Designing a minibinder against a bacterial TfoX C-terminal domain-containing protein

The surface this binder covers has a hydrophobic middle of leucine, valine, cysteine and aromatic side chains, bordered by several lysines, an arginine and a few acidic residues. It belongs to a bacterial TfoX C-terminal domain-containing protein, and the sequence shown may be just one domain of it.

Target sequence: MSKLTSMMNIGKEMSKKLISIGIDSPEKLIETGSEQAFLKLKEAYPRVCLVYLYTLEGAIQNIEFNCLPEDRKKELKAFSDQLKKKF

Starting sequence of the 90-residue minibinder: STLVERMIEGIDDPRIARRAERARRRHQGPGTRISRRQFRVLMSLLLYNLSPFDDDDDFDDFFDAVQQQEGKEGETYVTLDDINQFFEDQ

Predicted structure:
């Protein structure tokens, strides 16, 4: 049973993926940050999309992924767009 | 209530909320198929609070992710149940 599923927005499927890339605790996810965690996820799971990045940020901030501050959403969108150029 | 229904309840703009509810009702029948285009419309309303999520590629990537998780890779559609299950399983 993973402590990750105690975080907002994080269920069994996201928890399994995070553990598989070495992020096996809430403390590790918070230390890694949403952008770097998303990068690692996309390297291992190419079909993860922008929703996953918002999900990770919401988990870290303890905010529902659909309720992130506008400025933060724009930053995350920009990061994801830059990342799509790499993949 | 389903996760999609709860998302609609969170929509701040009453005009968008009404459009989202109408779209949800249009697709709520058992097995009713939601095409990629219909998915873009529905998600653009449901994720209204995520305003930067406005690139067609973002919606297409999301459609593909739902299909992959729900075992519909290669199909031309998803269902409302697929969408609800995707969010529940995350």
């Amino acid at each position: 049973m993973s402590k990750l599923t105690s975080m907002m927005n994080i269920g069994k499927e996201m928890s399994k993926k995070l553990i598989s890339i070495g992020i096996d605790s809430p403390e590790k996810l918070i230390e890694t940050g949403s952008e770097q965690a998303f990068l690692k996820l996309k390297e291992a799971y190419p079909r993860v999309c922008l929703v996953y990045l918002y999900t990770l940020e919401g988990a870290i901030q303890n905010i529902e992924f659909n309720c992130l501050p506008e400025d933060r959403k724009k930053e995350l969108k920009a990061f994801s767009d830059q990342l799509k150029k790499k993949f | 209530s389903t996760l999609v229904e709860r998302m609609i309840e969170g929509i701040d703009d009453p005009r968008i909320a009404r459009r989202a509810e109408r779209a949800r009702r249009r697709h709520q029948g058992p097995g009713t198929r939601i095409s990629r285009r219909q998915f873009r419309v529905l998600m653009s309303l449901l994720l209204y609070n995520l305003s930067p999520f406005d690139d067609d590629d973002d919606f297409d990537d999301f459609f593909d992710a739902v299909q992959q998780q729900e075992g519909k890779e290669g199909e031309t559609y998803v269902t409302l149940d697929d969408i609800n299950q995707f969010f529940e399983d995350q």

At the start, binder Leu50, Phe53, Phe62, Phe86 and Phe87 cover the hydrophobic middle. Acidic binder residues pair with target Arg47, Lys77 and Lys84, and the binder's tail makes backbone hydrogen bonds with target Gly11, Glu13 and Met14.

Every complex described here is a computed model, and every binding outcome is a prediction drawn from it, not a measurement. Each mutant is built on the incumbent, the best design so far, and compared with it. Swaps always refer to binder positions.

1. What does Q90L do at the binder's last residue? The mutant comes out ahead in the prediction and becomes the incumbent. Like the glutamine, Leu90 rests against target Tyr52 and bonds to the backbone of target Gly11, though the bond to target Met14 is missing in this model. A nonpolar side chain may suit the tyrosine ring, but no new contact explains the gain.

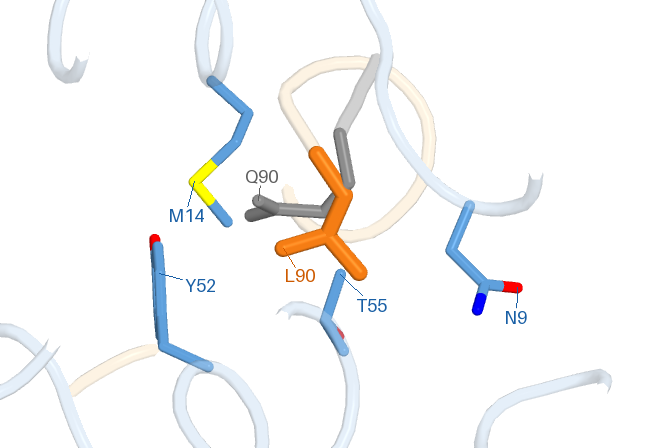
Q90L near target Met14 and Tyr52, with the old side chain gray, the new one orange and target residues blue. These views use one predicted model apiece and draw its polar contacts as dashes; only those that persist from model to model count as bonds in the text.

2. How does D61W fare in helix 5? It is far inferior by the score, and the incumbent stays. Binder Asp61 forms a salt bridge with target Lys84, whereas the mutant cannot be placed reliably on the target. Tryptophan removes the charge and adds a bulky ring, and either could be responsible.

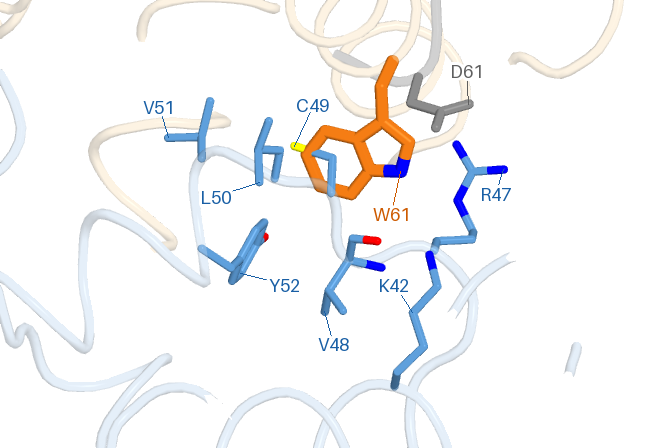
D61W laid onto the earlier design's pose, near target Arg47, Cys49, Leu50 and Val51.

3. What comes of D58M/F62W, also in helix 5? The pair comes out behind in the prediction and is dropped. Met58 gives up salt bridges with target Lys77 and Lys84 for contact with target Leu50. Trp62 keeps target Val51 and adds Cys49, but binder Phe53 loses touch with Val51. Lost charge pairing or crowding by the larger ring may outweigh the added nonpolar contact.

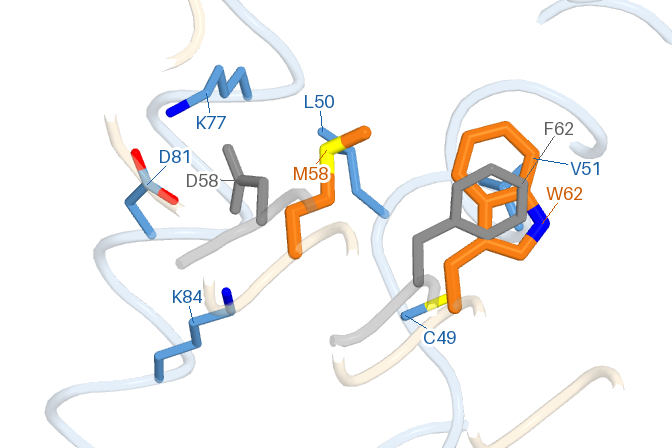
D58M/F62W with target Cys49, Leu50, Val51, Lys77 and Lys84.

4. Where does F53V/A65S/L90F stand? It is inferior by the score, so none of it is kept. In helix 4, Val53 still reaches target Leu50 but no longer Val51, and Ser65 only grazes the target, as alanine does. Phe90 spreads over target Met14, Val51, Tyr52 and Thr55. Meanwhile binder Asp55 switches from target Lys77 to Lys84, Asp58 loses Lys77, and Asp61 loses Lys84. The disturbed salt bridges may matter, though no single swap can be blamed.

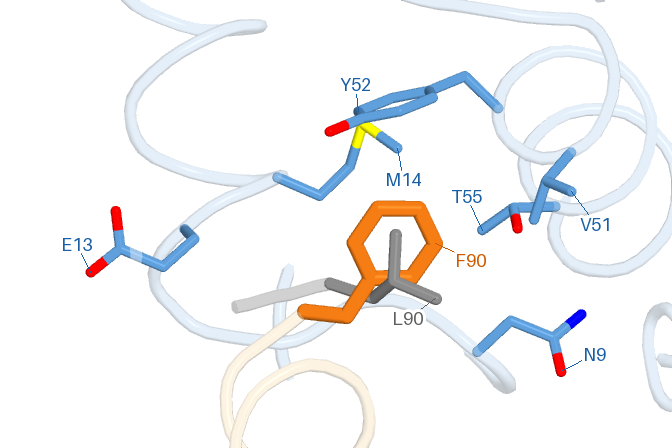
L90F with target Met14, Val51, Tyr52 and Thr55.

5. What happens with N49Q/L90W? This mutant falls far behind in the prediction and is set aside. In the incumbent, the backbone of binder Asn49 bonds to target Lys73, and Leu90 lies against target Tyr52. The mutant has no dependable modelled position, so its contacts cannot be read. Tryptophan may be too large for the tail's site, but its effect is not separated from that of N49Q.

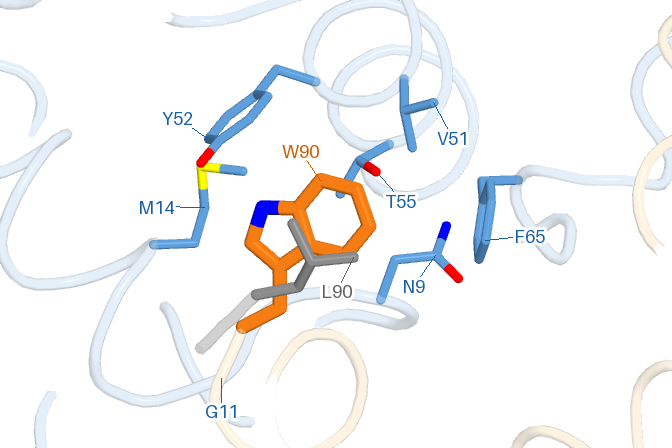
L90W with target Gly11, Met14, Val51, Tyr52 and Phe65.

6. How does D58Y compare? It is about level by the score, and the incumbent holds. Binder Asp58 pairs with target Lys77 and Lys84 but sits near the like charge of target Asp81. Tyr58 instead lies along both lysines and target Leu50 and Ser80, with hydrogen bonds to Ser80 and Asp81. These contacts seem to offset the lost salt bridges, so an acid is not essential here.

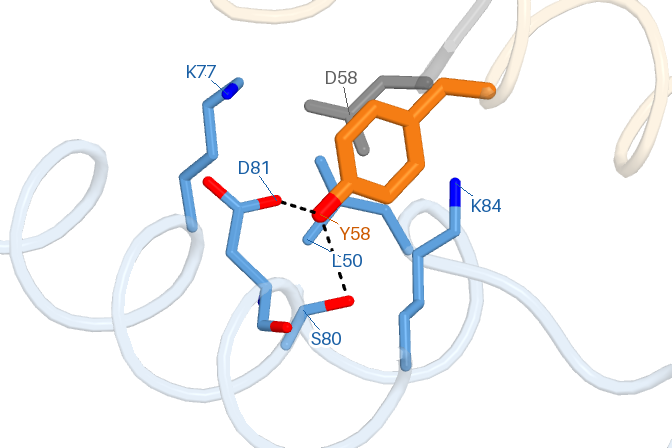
D58Y with target Leu50, Lys77, Ser80, Asp81 and Lys84.

7. What about D58E/F62L? The mutant is superior by the score, and both swaps are carried forward. The longer Glu58 reaches target Leu50 and keeps the Lys84 salt bridge, although it lacks the Lys77 bridge in this model and remains near Asp81. Leu62 meets target Cys49 as well as Val51, and binder Asp55 is no longer close to target Asp81. Better nonpolar fit and less repulsion are plausible reasons, with the credit belonging to the pair.

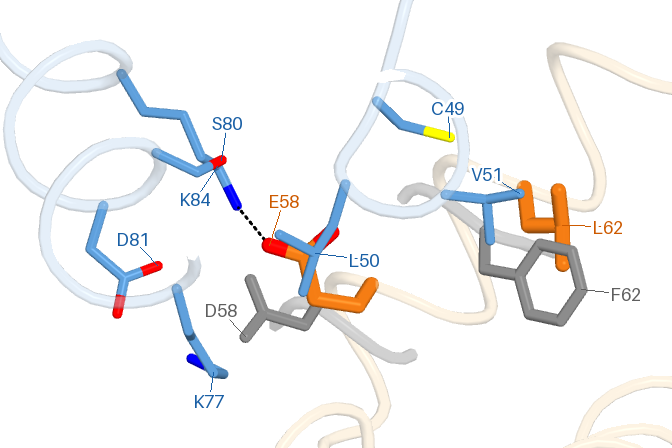
D58E/F62L with target Cys49, Leu50, Val51, Asp81 and Lys84.

8. What does L90Y do at the tail? It comes out far behind in the prediction, so leucine stays. Tyr90 gains hydrogen bonds to target Thr55 and the backbone of target Val51, but loses the backbone bond to Gly11. The whole binder shifts: its Leu50 leaves target Tyr54 and Phe65, and its Asn49 releases target Lys73. Accommodating the ring appears to cost helix 4 its seat, despite new contacts from binder Met7.

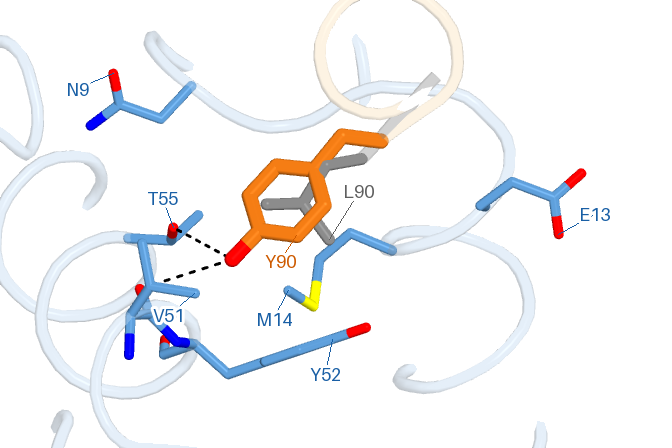
L90Y with target Met14, Val51, Tyr52 and Thr55.

9. How does the design respond to L62E? The mutant is far inferior by the score and is discarded. Glu62 keeps target Cys49 and bonds to the backbone of target Leu50, but loses Val51. The binder shifts again, and helix 4 gives up the same contacts with target Tyr54, Phe65 and Lys73. A carboxylate is costly to bury, which probably makes it a poor match for this hydrophobic patch.

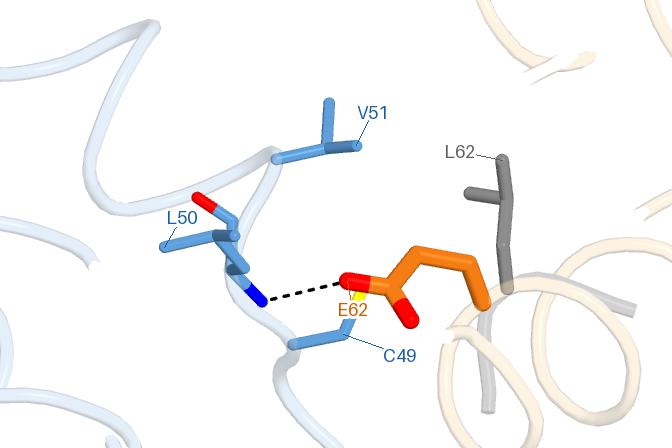
L62E with target Cys49, Leu50 and Val51.

10. What is the effect of S51A in helix 4? The prediction puts it far behind, and serine is retained. Either side chain only brushes target Glu70 and Lys73, so the local contacts do not explain the drop. Elsewhere, binder Pro52 loses target Lys74 and binder Gln69 loses target Glu13, which suggests an indirect effect.

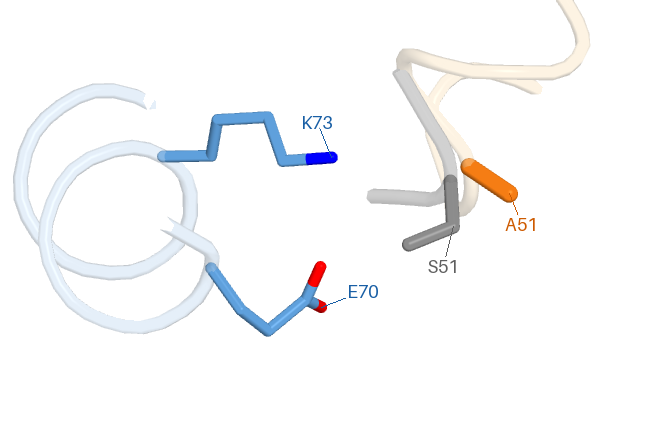
S51A with target Glu70 and Lys73.

11. Where does D64S/F86H land? By the score it is far inferior, and neither swap is kept. In the incumbent, binder Asp64 forms a salt bridge with target Arg47, and Phe86 in helix 6 leans on target Tyr52. Modelling finds no trustworthy arrangement for the mutant. Removing a charge pair while making an aromatic contact more polar may weaken both sites.

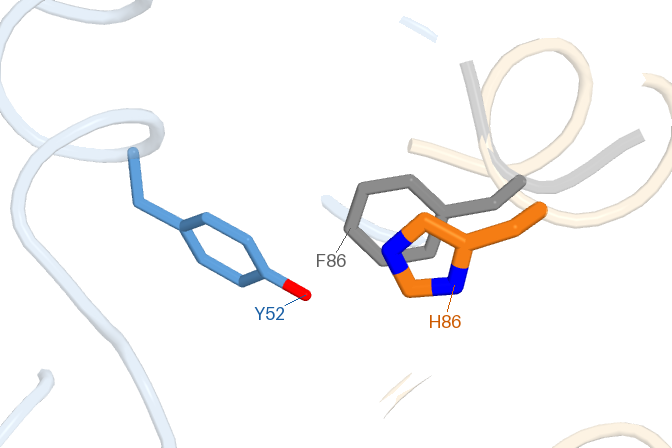
F86H beside target Tyr52.

12. What follows from L62Y/Q68Y in helix 5? The mutant comes out behind in the prediction, leaving the incumbent in place. Tyr68 lies against target Arg47, as glutamine does. Tyr62 adds target Leu50 to its contacts with Cys49 and Val51, but binder Phe53 loses both Leu50 and Val51. As with Trp62, a large ring may be displacing a neighbor from the same patch.

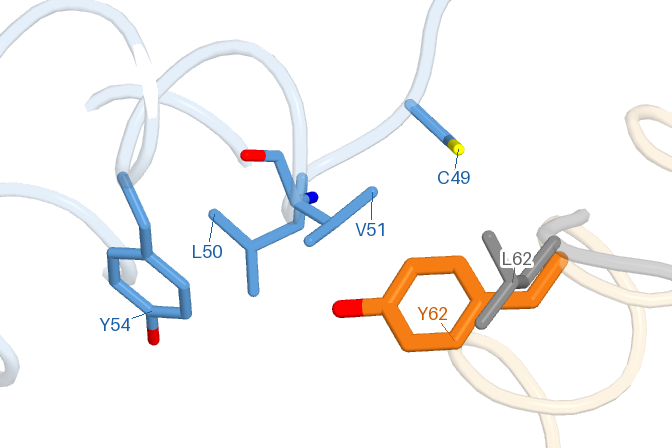
L62Y with target Cys49, Leu50, Val51 and Tyr54.

13. How does Q68W/D89Y/L90V do? The prediction is roughly a tie, and the swaps are not adopted. Trp68 extends beyond target Arg47 to Lys17, Tyr45 and Val48. Tyr89 preserves the backbone bonds to target Lys12 and Glu13, which need no particular side chain. Val90 keeps target Met14 and Tyr52 but loses Gly11, and binder Pro52 loses target Lys74. Gains and losses may simply cancel.

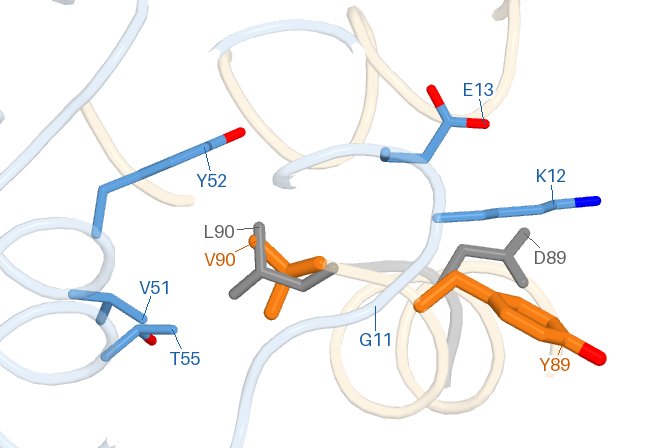
D89Y/L90V with target Gly11, Lys12, Glu13 and Tyr52.

14. What does N49R/S51A/Q68E bring? It is about even by the score, so the incumbent remains. Arg49 keeps the backbone bond to target Lys73 but not the asparagine's contact with target Asn66. Ala51 stays at the fringe, Glu68 still rests on target Arg47, and binder Phe53 loses target Tyr54. Since S51A alone is far inferior, its companions apparently compensate, though the contacts do not show how.

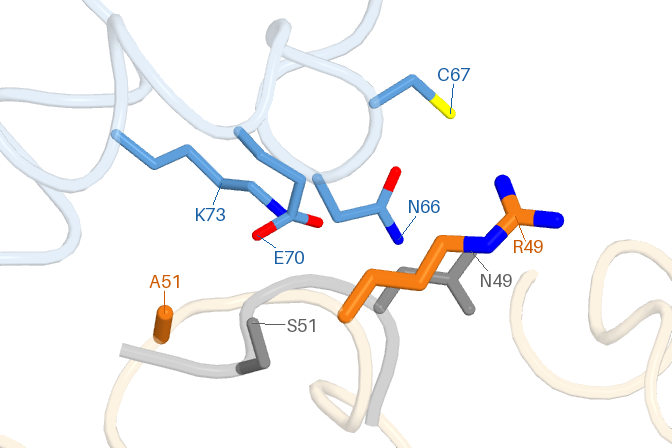
N49R/S51A with target Asn66, Cys67, Glu70 and Lys73.

15. What is the result of D55Q/D64Q/A65Y? This mutant comes out far behind in the prediction and is dropped. Binder Asp55, in a loop, and Asp64, in helix 5, pair with target Lys77 and Arg47 respectively, and neutral glutamines keep neither salt bridge. The bridge from binder Asp61 to target Lys84 goes too. Tyr65 makes fuller contact with Arg47 than alanine does, but that seems a poor exchange for the lost charge pairs.

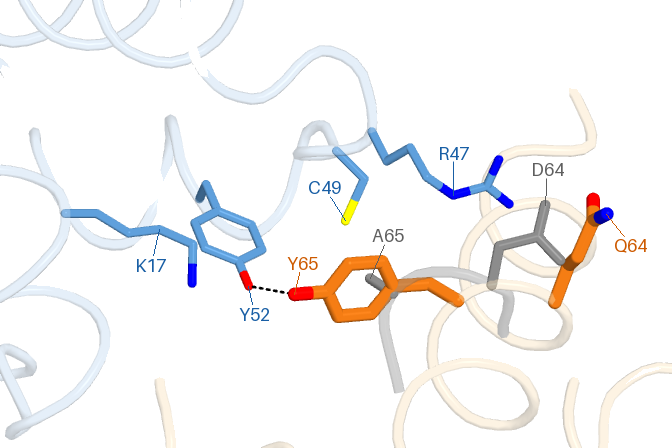
D64Q/A65Y with target Lys17, Arg47, Cys49 and Tyr52.

16. How does L3F fare in helix 1? It is superior by the score and becomes the incumbent. Leu3 has no consistent contact with the target, while Phe3 reaches target Phe65. Binder Met7 also gains target Asn66, and binder Phe87 gains target Val51. The larger ring probably fills open space, extending the hydrophobic interface without displacing a neighbor.

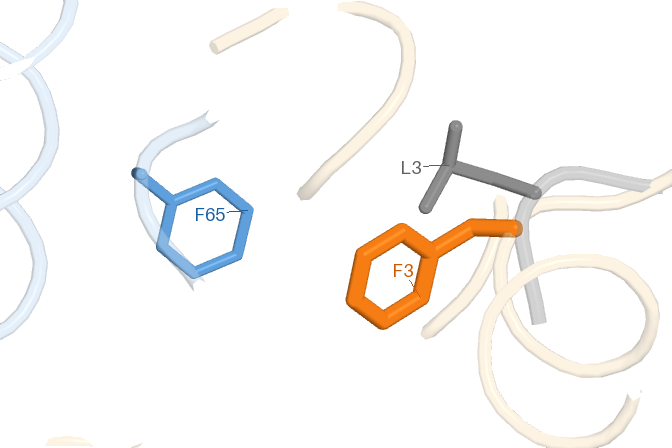
L3F beside target Phe65.

17. What happens with N49R/D54M/L90Q? The mutant comes out ahead in the prediction, and all three swaps are kept. Arg49 touches target Asn66 and retains the backbone bond to Lys73. Met54 reaches target Val51 from a loop where aspartate has no lasting contact, and binder Phe53 gains target Lys73, Lys74 and Lys77. Gln90 restores the starting residue with the same contacts as leucine, while binder Met7, Ser51 and Pro52 lose some of theirs. The methionine is a plausible contributor, but it is never tested alone.

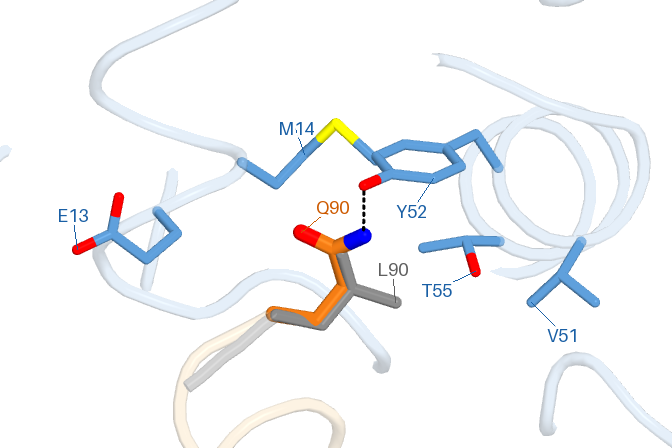
L90Q with target Glu13, Met14, Val51 and Tyr52.

This last mutant is the best design overall, and it is far ahead of the start in the prediction. It differs from the start by L3F/N49R/D54M/D58E/F62L, and its interface is modelled with confidence.

Final sequence: STFVERMIEGIDDPRIARRAERARRRHQGPGTRISRRQFRVLMSLLLYRLSPFMDDDEFDDLFDAVQQQEGKEGETYVTLDDINQFFEDQ

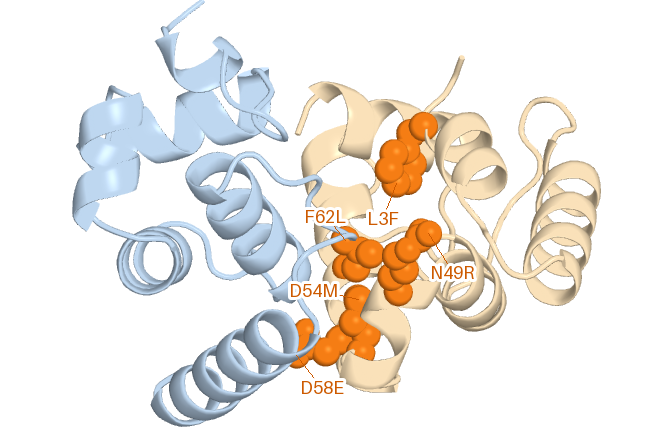
The whole final complex, with the target pale blue, the binder pale orange and side chains that differ from the start as orange spheres.

The predictions favor a binder that covers the target's hydrophobic middle with well-sized nonpolar side chains. Binder Phe3, Leu47, Leu50 and Phe87 gather around target Phe65, and binder Phe86 meets target Tyr52. Binder Met54 and Leu62 cover target Val51, though each arrives alongside other swaps. At binder position 62, glutamate is strongly disfavored, and mutants containing tyrosine or tryptophan also trail.

Around the border, the predictions favor keeping acids opposite target Arg47, Lys77 and Lys84. Binder Glu58, Asp61 and Glu73 make those salt bridges in the final model, and mutants that remove Asp55, Asp61 or Asp64 fall far behind, although only position 61 is changed alone. Position 58 also tolerates a hydrogen-bonding tyrosine.

They also favor preserving the backbone bonds from binder position 49 to target Lys73, and from positions 89 and 90 to target Gly11 through Met14. Leucine or glutamine suits position 90, whereas every mutant with an aromatic ring there comes out behind. Binder Ser51 is safest left alone despite its slight contact. Above all, the predictions argue against gaining local contacts at the expense of those that already seat the binder.